Client: The target is a Skp1-related protein from Caenorhabditis elegans, possibly just one domain of it. Its sequence is MSAPVSDAPAAQIFYKIISNDGVVTKMSEKAVQQSKTLSNLIENLGYTIENIETRDPIPVTNVNGKTMEKVAEWCEKHNADAIPEDNMNVLKTLTIPEWDQKFLKIEDEALFDLILASNFLDIKGLMYYGCKTVSNMAKGKTTAELREIFGINTDEQDAAEGGAVEVA

My starting nanobody is DVQLVESGGGLVQPGGSLRLSCAASGDEFIILWAGWYRQAPGKQRELVATIFSRRRTFYADSVKGRFTISRDNAKNTVYLQMNSLRPEDTAVYYCNAFVIGEDEIGPTYWGQGTLVTVSS

Predicted structure:
């Protein structure tokens, strides 16, 4: 075991993240490193170890609090993971670890929100496991079946619904 | 297998409009979600807008109210309507999409980009 920081009293640095519904979620410095978007945002906003306790929460305007809490949980669990390379072939051989399988065994809409959040926040590991989970759900299905399962209408179907608009 | 082709870029004056298209080739898959990203010279690629199943959309703060993302699911095509264009919107615009079909497909696909130049 090594002690890479000065000692424990201030060793656990947490960033405050405020989601689009006003929920504040805390993420450790190691967990934040799983997200390229959050890392870049923290640097660009000038957050430092010296000012973090008094700064306003970091806004994430595209993610709700329930989803952000799941993101934080994943990033904390995986806070020592290397960031995967961009490799389109990884899904072919990817095995989702048992913890992640359980973590992703959630309602479809929550899963979609989580995958979308991982894309916005550039959390490649979570995105790959989420995408693999969706790909497994899609195996052996036709495009018509997939449209029904995922609630994706054609433009004609959308027009026939009387112009109703869903807003996230 | 799957290819994304962006089109619709060009030169436009400030205050003008452009409509970008991103067509996914093939007919044995659906686009689950797609987004537009842009990269100005010397800058990192940034998210502009995303559309998910059933018209759920997200926009970068810098483009809210000016840009509209939409999709035509029958054509596997995603659009970005860009209005009230400003010089700072100048960038190469990239489409990114997650497609699903009868076999596993990679996490996302990127197009080659289309250049938008806003200059007086």
């Amino acid at each position: 075991m090594s002690a890479p920081v000065s000692d424990a009293p201030a060793a656990q640095i947490f960033y405050k993240i405020i989601s689009n519904d006003g929920v504040v979620t805390k993420m450790s410095e190691k967990a934040v490193q799983q997200s390229k978007t959050l890392s870049n945002l923290i640097e660009n906003l000038g957050y430092t170890i010296e000012n973090i306790e008094t700064r306003d929460p970091i806004p994430v305007t595209n993610v709700n609090g329930k989803t952000m809490e799941k993101v934080a949980e994943w990033c904390e669990k995986h806070n020592a993971d290397a960031i995967p390379e961009d490799n389109m072939n990884v899904l072919k051989t990817l095995t989702i670890p048992e913890w992640d399988q359980k973590f992703l065994k959630i309602e479809d809409e929550a899963l979609f929100d989580l995958i979308l959040a991982s894309n916005f926040l550039d959390i490649k590991g979570l995105m790959y496991y989420g995408c693999k989970t969706v790909s497994n759900m899609a195996k052996g299905k036709t495009t018509a079946e997939l449209r029904e399962i995922f609630g994706i209408n054609t433009d004609e179907q959308d027009a026939a619904e009387g112009g109703a608009v869903e807003v996230a | 297998d799957v290819q994304l082709v962006e089109s619709g870029g060009g030169l436009v004056q400030p205050g003008g409009s452009l409509r970008l298209s991103c067509a996914a080739s093939g007919d044995e898959f659906i686009i689950l979600w797609a987004g537009w990203y842009r990269q100005a010279p010397g800058k990192q690629r940034e998210l502009v807008a995303t559309i998910f199943s059933r018209r759920r959309t997200f926009y970068a703060d810098s483009v809210k109210g000016r840009f509209t993302i939409s999709r035509d699911n029958a054509k596997n095509t995603v659009y970005l309507q860009m209005n009230s264009l400003r010089p700072e919107d100048t960038a190469v615009y990239y489409c990114n999409a997650f497609v699903i079909g009868e076999d596993e497909i990679g996490p996302t696909y990127w197009g080659q980009g289309t250049l938008v130049t806003v200059s007086s």

Where does it sit?

Consultant: On a largely helical surface, with target F112, I115, L116 and F150 near CDR1 and CDR2, and M88, L91 and C131 near CDR3. Numbering is sequential along each chain, not an antibody scheme. All structures and binding effects here are model predictions, so experiments could disagree.

Client: What about R55F with Y59F in CDR2?

Consultant: R55 forms a salt bridge with target D158, while Y59 grazes N62. The design ranks about the same, so neither mutation is kept. F55 finds no steady partner and F59 still grazes N62, suggesting the bridge is dispensable.

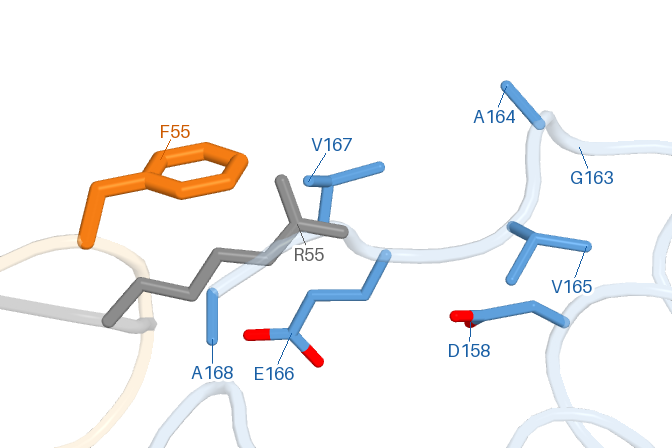
R55F near target D158 and residues G163 to A168, with the old side chain gray, the new one orange and the target blue. Dashes in these pictures mark polar contacts in a single prediction; only those that persist from model to model count as bonds in the text.

Client: And F98W in CDR3?

Consultant: F98 rests on target C131. Predicted affinity is essentially unchanged, so F98 stays. Tryptophan touches M88 as well as C131; the larger ring seems to fit without adding much.

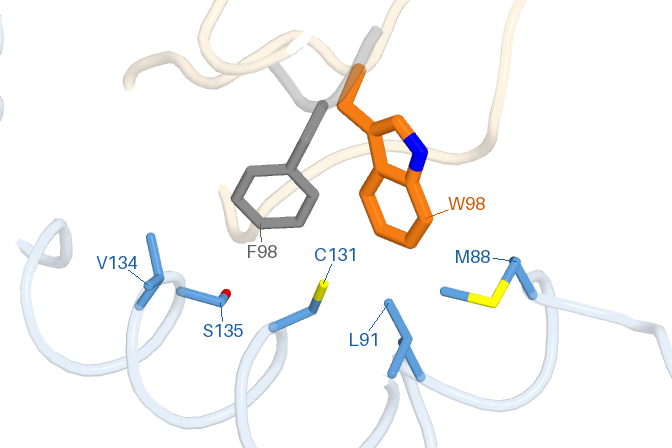
F98W with target M88, L91 and C131.

Client: What does the charge reversal E102K do?

Consultant: This CDR3 glutamate only brushes target G140 and K141. The design scores level with the start and is set aside. Lysine also just skims K141, so charge probably matters little here.

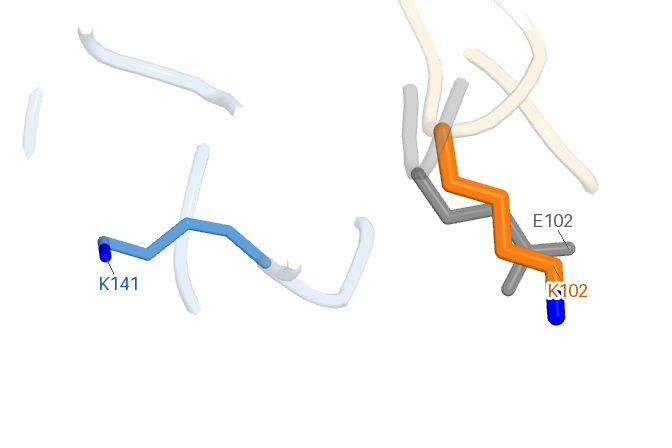
E102K beside target K141.

Client: How about L32F in CDR1?

Consultant: L32 lies against target F150. Predicted binding is stronger, and this becomes the current lead. F32 reaches F112 and V134 as well as F150, likely filling that hydrophobic hollow more completely.

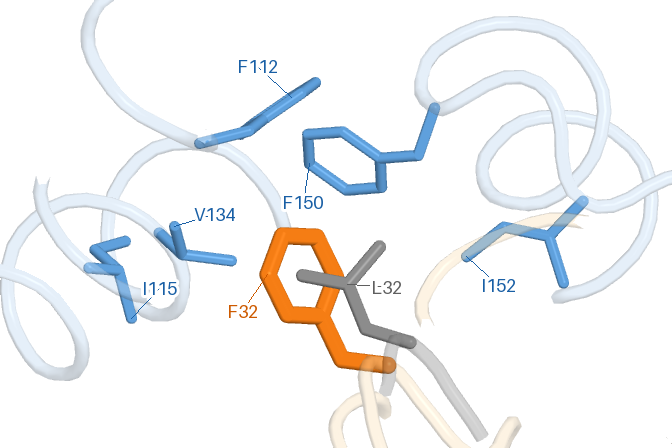
L32F among target F112, I115, V134 and F150.

Client: What happens with G106D in CDR3?

Consultant: G106 makes a backbone hydrogen bond to target M88. The ranking hardly moves, and glycine stays. Aspartate loses that bond and only grazes L91 and S135, so the bond appears expendable.

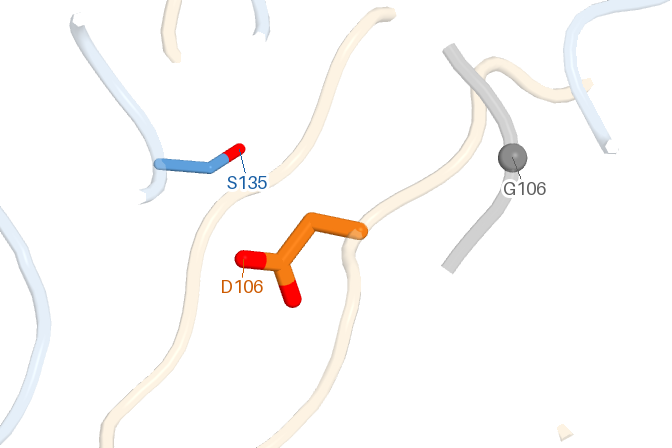
G106D near target S135, with the old binder laid onto the new pose.

Client: And F98L?

Consultant: In the current lead, F98 touches target L91 and C131. Predicted affinity decreases, so the mutation is dropped. Leucine makes only glancing contact with M88 and C131, and probably lacks an aromatic ring's reach.

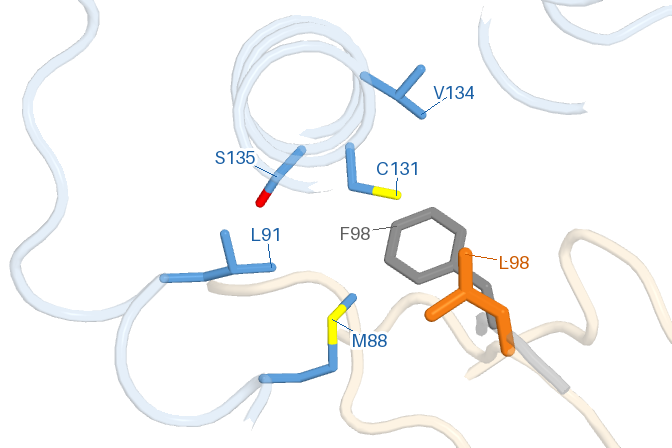
F98L with target M88, L91 and C131.

Client: What about F32W?

Consultant: F32 sits among target F112, V134 and F150. This design scores below the current lead, so phenylalanine remains. Tryptophan adds I115, but the pose shifts and binder N73 and A74 lose their contacts with T154. The hollow may be too tight for it.

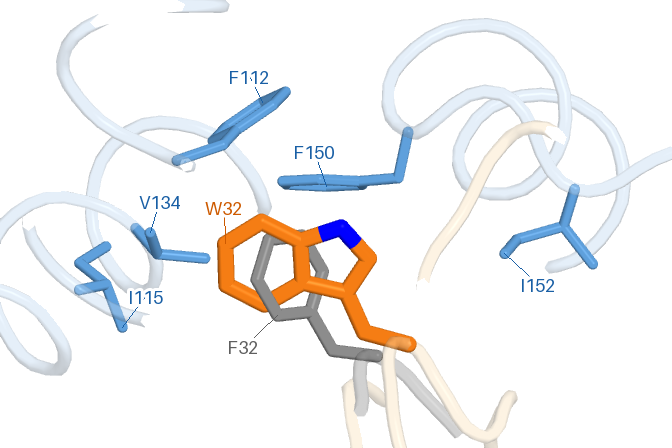
F32W among target F112, I115, V134 and F150.

Client: How do S53P and P107S fare together?

Consultant: S53 in CDR2 hardly reaches target G151, and P107 in CDR3 leans on Y128. The design ranks better, and both mutations enter the current lead. In a shifted pose, P53 meets F112, F150 and I152, S107 brushes N89, and binder R54 gains a salt bridge to E109. The added hydrophobic packing may help, but neither mutation can be credited alone.

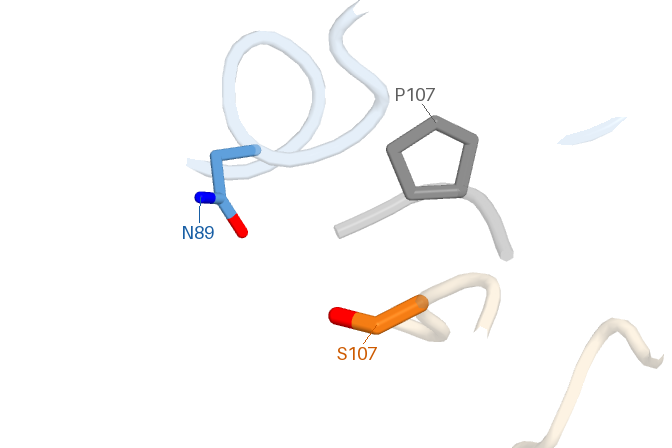
P107S near target N89, with the old binder laid onto the new pose.

Client: And F98S?

Consultant: F98 now covers target M88, L91 and C131. Predicted binding is weaker, and serine is not adopted. It scarcely reaches C131, presumably leaving that nonpolar patch poorly covered, as leucine does.

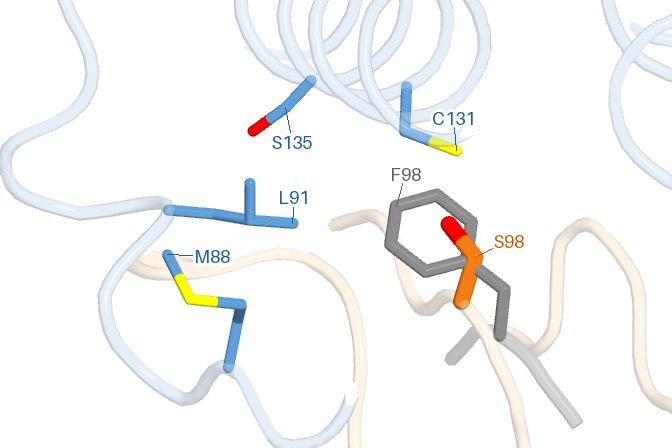
F98S with target M88, L91 and C131.

Client: What does R54I do in CDR2?

Consultant: R54 forms salt bridges with target D108 and E109, lies along F112 and F150, and hydrogen-bonds to the backbone of I149 and F150. Predicted affinity decreases, so arginine stays. Isoleucine still touches E109 and F112 but cannot make those polar bonds, which likely explains the loss.

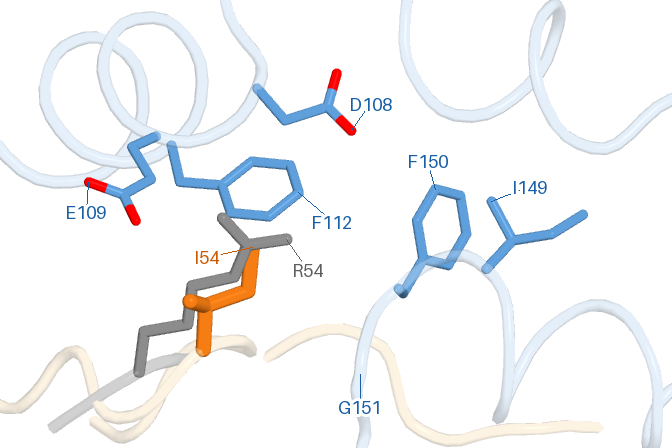
R54I with target D108, E109, F112, I149 and F150.

Client: What about I30R with F58I?

Consultant: I30 in CDR1 nestles among target T143, L146, R147, F150 and I152; F58 in CDR2 touches N62 and F120. The pair ranks far worse and is discarded. The pose shifts, and R30 hydrogen-bonds to T143 but loses R147, F150 and I152, while I58 keeps its neighbors and adds L116. A positive charge may suit I30's largely nonpolar niche poorly, though the two effects cannot be separated.

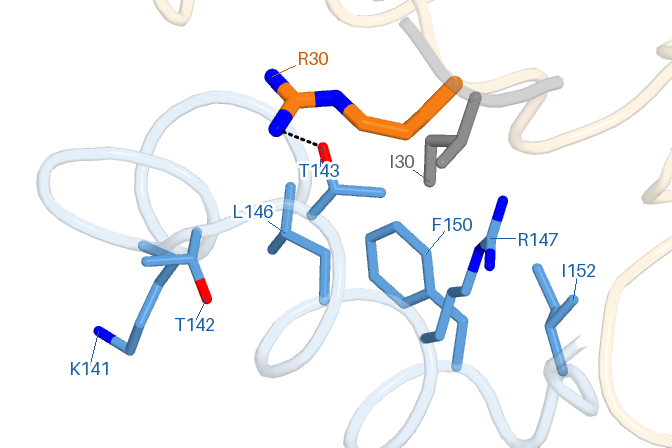
I30R with target T143, L146, R147, F150 and I152.

Client: And E102D?

Consultant: E102 now rests against target T142 and T143, hydrogen-bonding to the latter's backbone. Predicted binding is about the same, and glutamate remains. The shorter aspartate has no lasting contact, again suggesting this position contributes little.

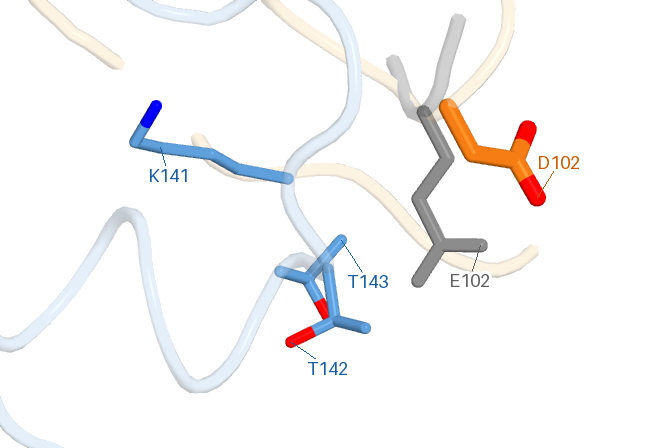
E102D near target K141, T142 and T143.

Client: How does T50Y in CDR2 do?

Consultant: T50 touches target L116 and hydrogen-bonds to N119. The design scores below the current lead and is not kept. Tyrosine presses against N119 without the hydrogen bond and loses L116, so it may be too bulky here.

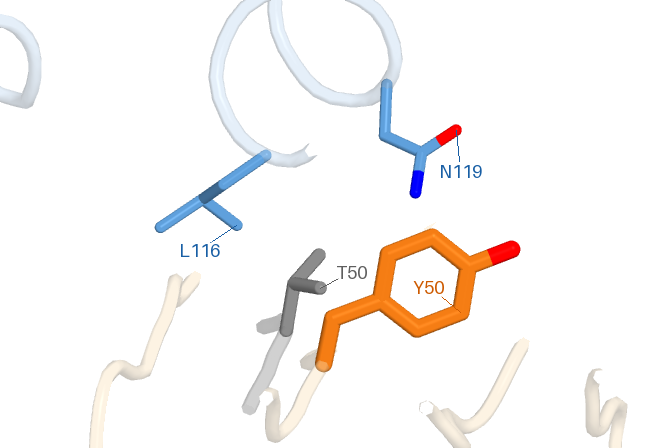
T50Y with target L116 and N119.

Client: What about R56Y, also in CDR2?

Consultant: R56 forms salt bridges with target E109 and D113, bonds to the E109 backbone and lies on F112. With tyrosine, predicted binding is weaker, so R56 stays. Y56 contacts only L116; either the lost bonds or an awkwardly placed ring could be responsible.

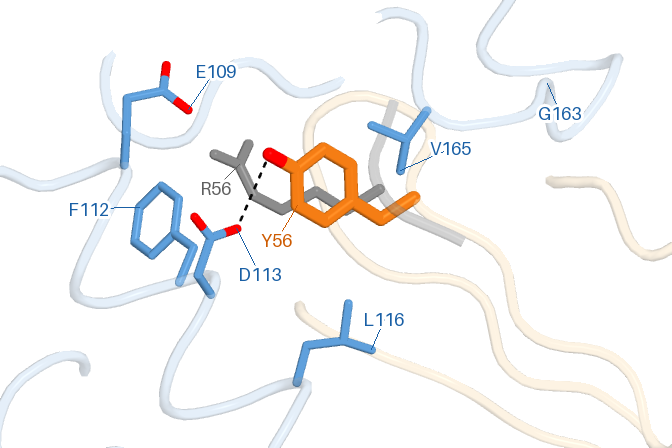
R56Y with target E109, F112, D113 and L116.

Client: And R56G?

Consultant: The same arginine contacts with E109, F112 and D113 are at stake. This design ranks about even with the current lead, which stands. Glycine merely skims L116, so the salt bridges look dispensable, and tyrosine's penalty more likely comes from its ring.

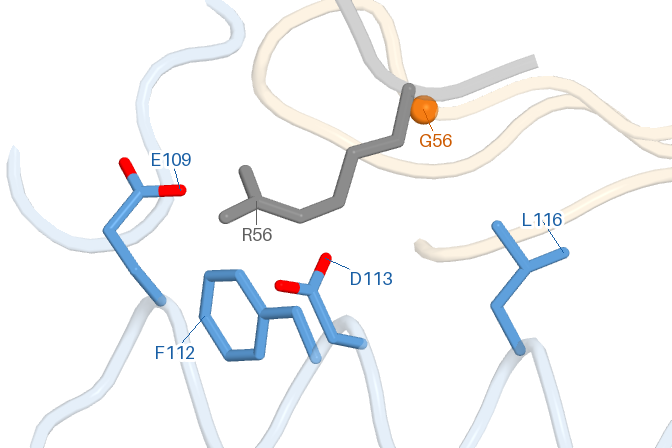
R56G with target E109, F112, D113 and L116.

Client: What happens with P53V?

Consultant: P53 contacts target F112, F150 and I152. Predicted affinity holds steady, and proline is retained. Valine touches the same residues, suggesting that a compact nonpolar side chain is enough.

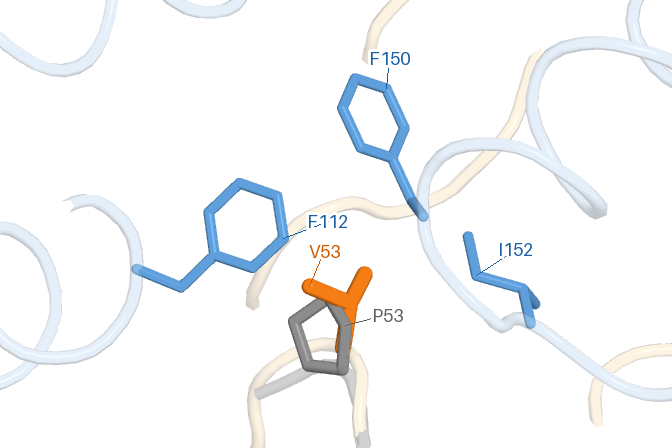
P53V with target F112, F150 and I152.

Client: And T108F in CDR3?

Consultant: T108 touches only target M88. Predicted affinity increases, making this the current lead. F108 spreads across M88, L91, M127, Y128 and C131 and makes a backbone hydrogen bond to M88. Its ring probably buries hydrophobic surface that threonine cannot reach.

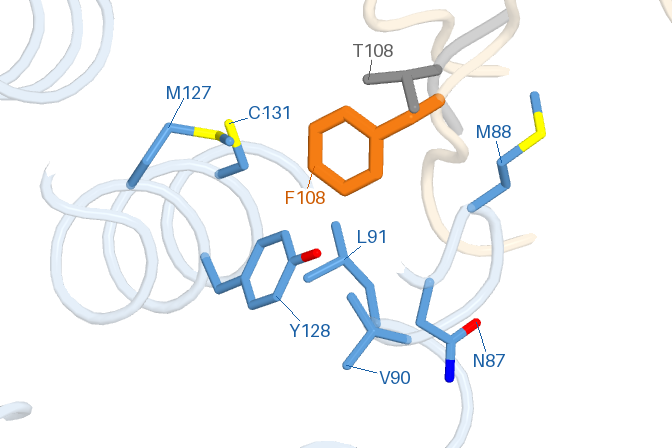
T108F among target M88, L91, M127, Y128 and C131.

Client: Which design is best overall?

Consultant: That one, carrying L32F, S53P, P107S and T108F. It ranks far better than the start, and its interface is predicted with confidence. Its sequence is DVQLVESGGGLVQPGGSLRLSCAASGDEFIIFWAGWYRQAPGKQRELVATIFPRRRTFYADSVKGRFTISRDNAKNTVYLQMNSLRPEDTAVYYCNAFVIGEDEIGSFYWGQGTLVTVSS

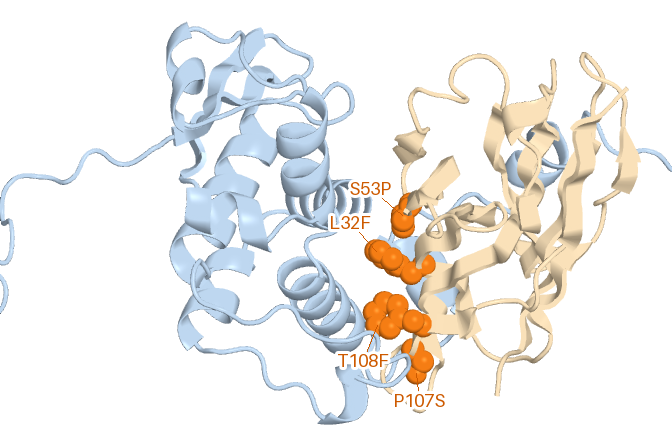
The final complex, with the target pale blue, the binder pale orange and side chains that differ from the start as orange spheres.

Client: So what does this target want from a binder?

Consultant: The predictions favor well-fitted cover for two hydrophobic patches. Around target F112, V134, F150 and I152, that means phenylalanine at binder position 32 and a compact proline or valine at 53. Around target M88, L91, Y128 and C131, it means an aromatic ring at 98 and phenylalanine at 108.

They also favor binder R54, facing target D108 and E109, and the small, hydrogen-bonding T50 beside target N119. Binder I30 and F58 are safest left alone, although they are only changed together. Positions 55, 102 and 106 tolerate the substitutions tried, and 56 can do without its charge.

The predictions argue against leucine or serine at 98, isoleucine at 54, tryptophan at 32, and tyrosine at 50 or 56. A bigger side chain seems to pay only where the target has room for it.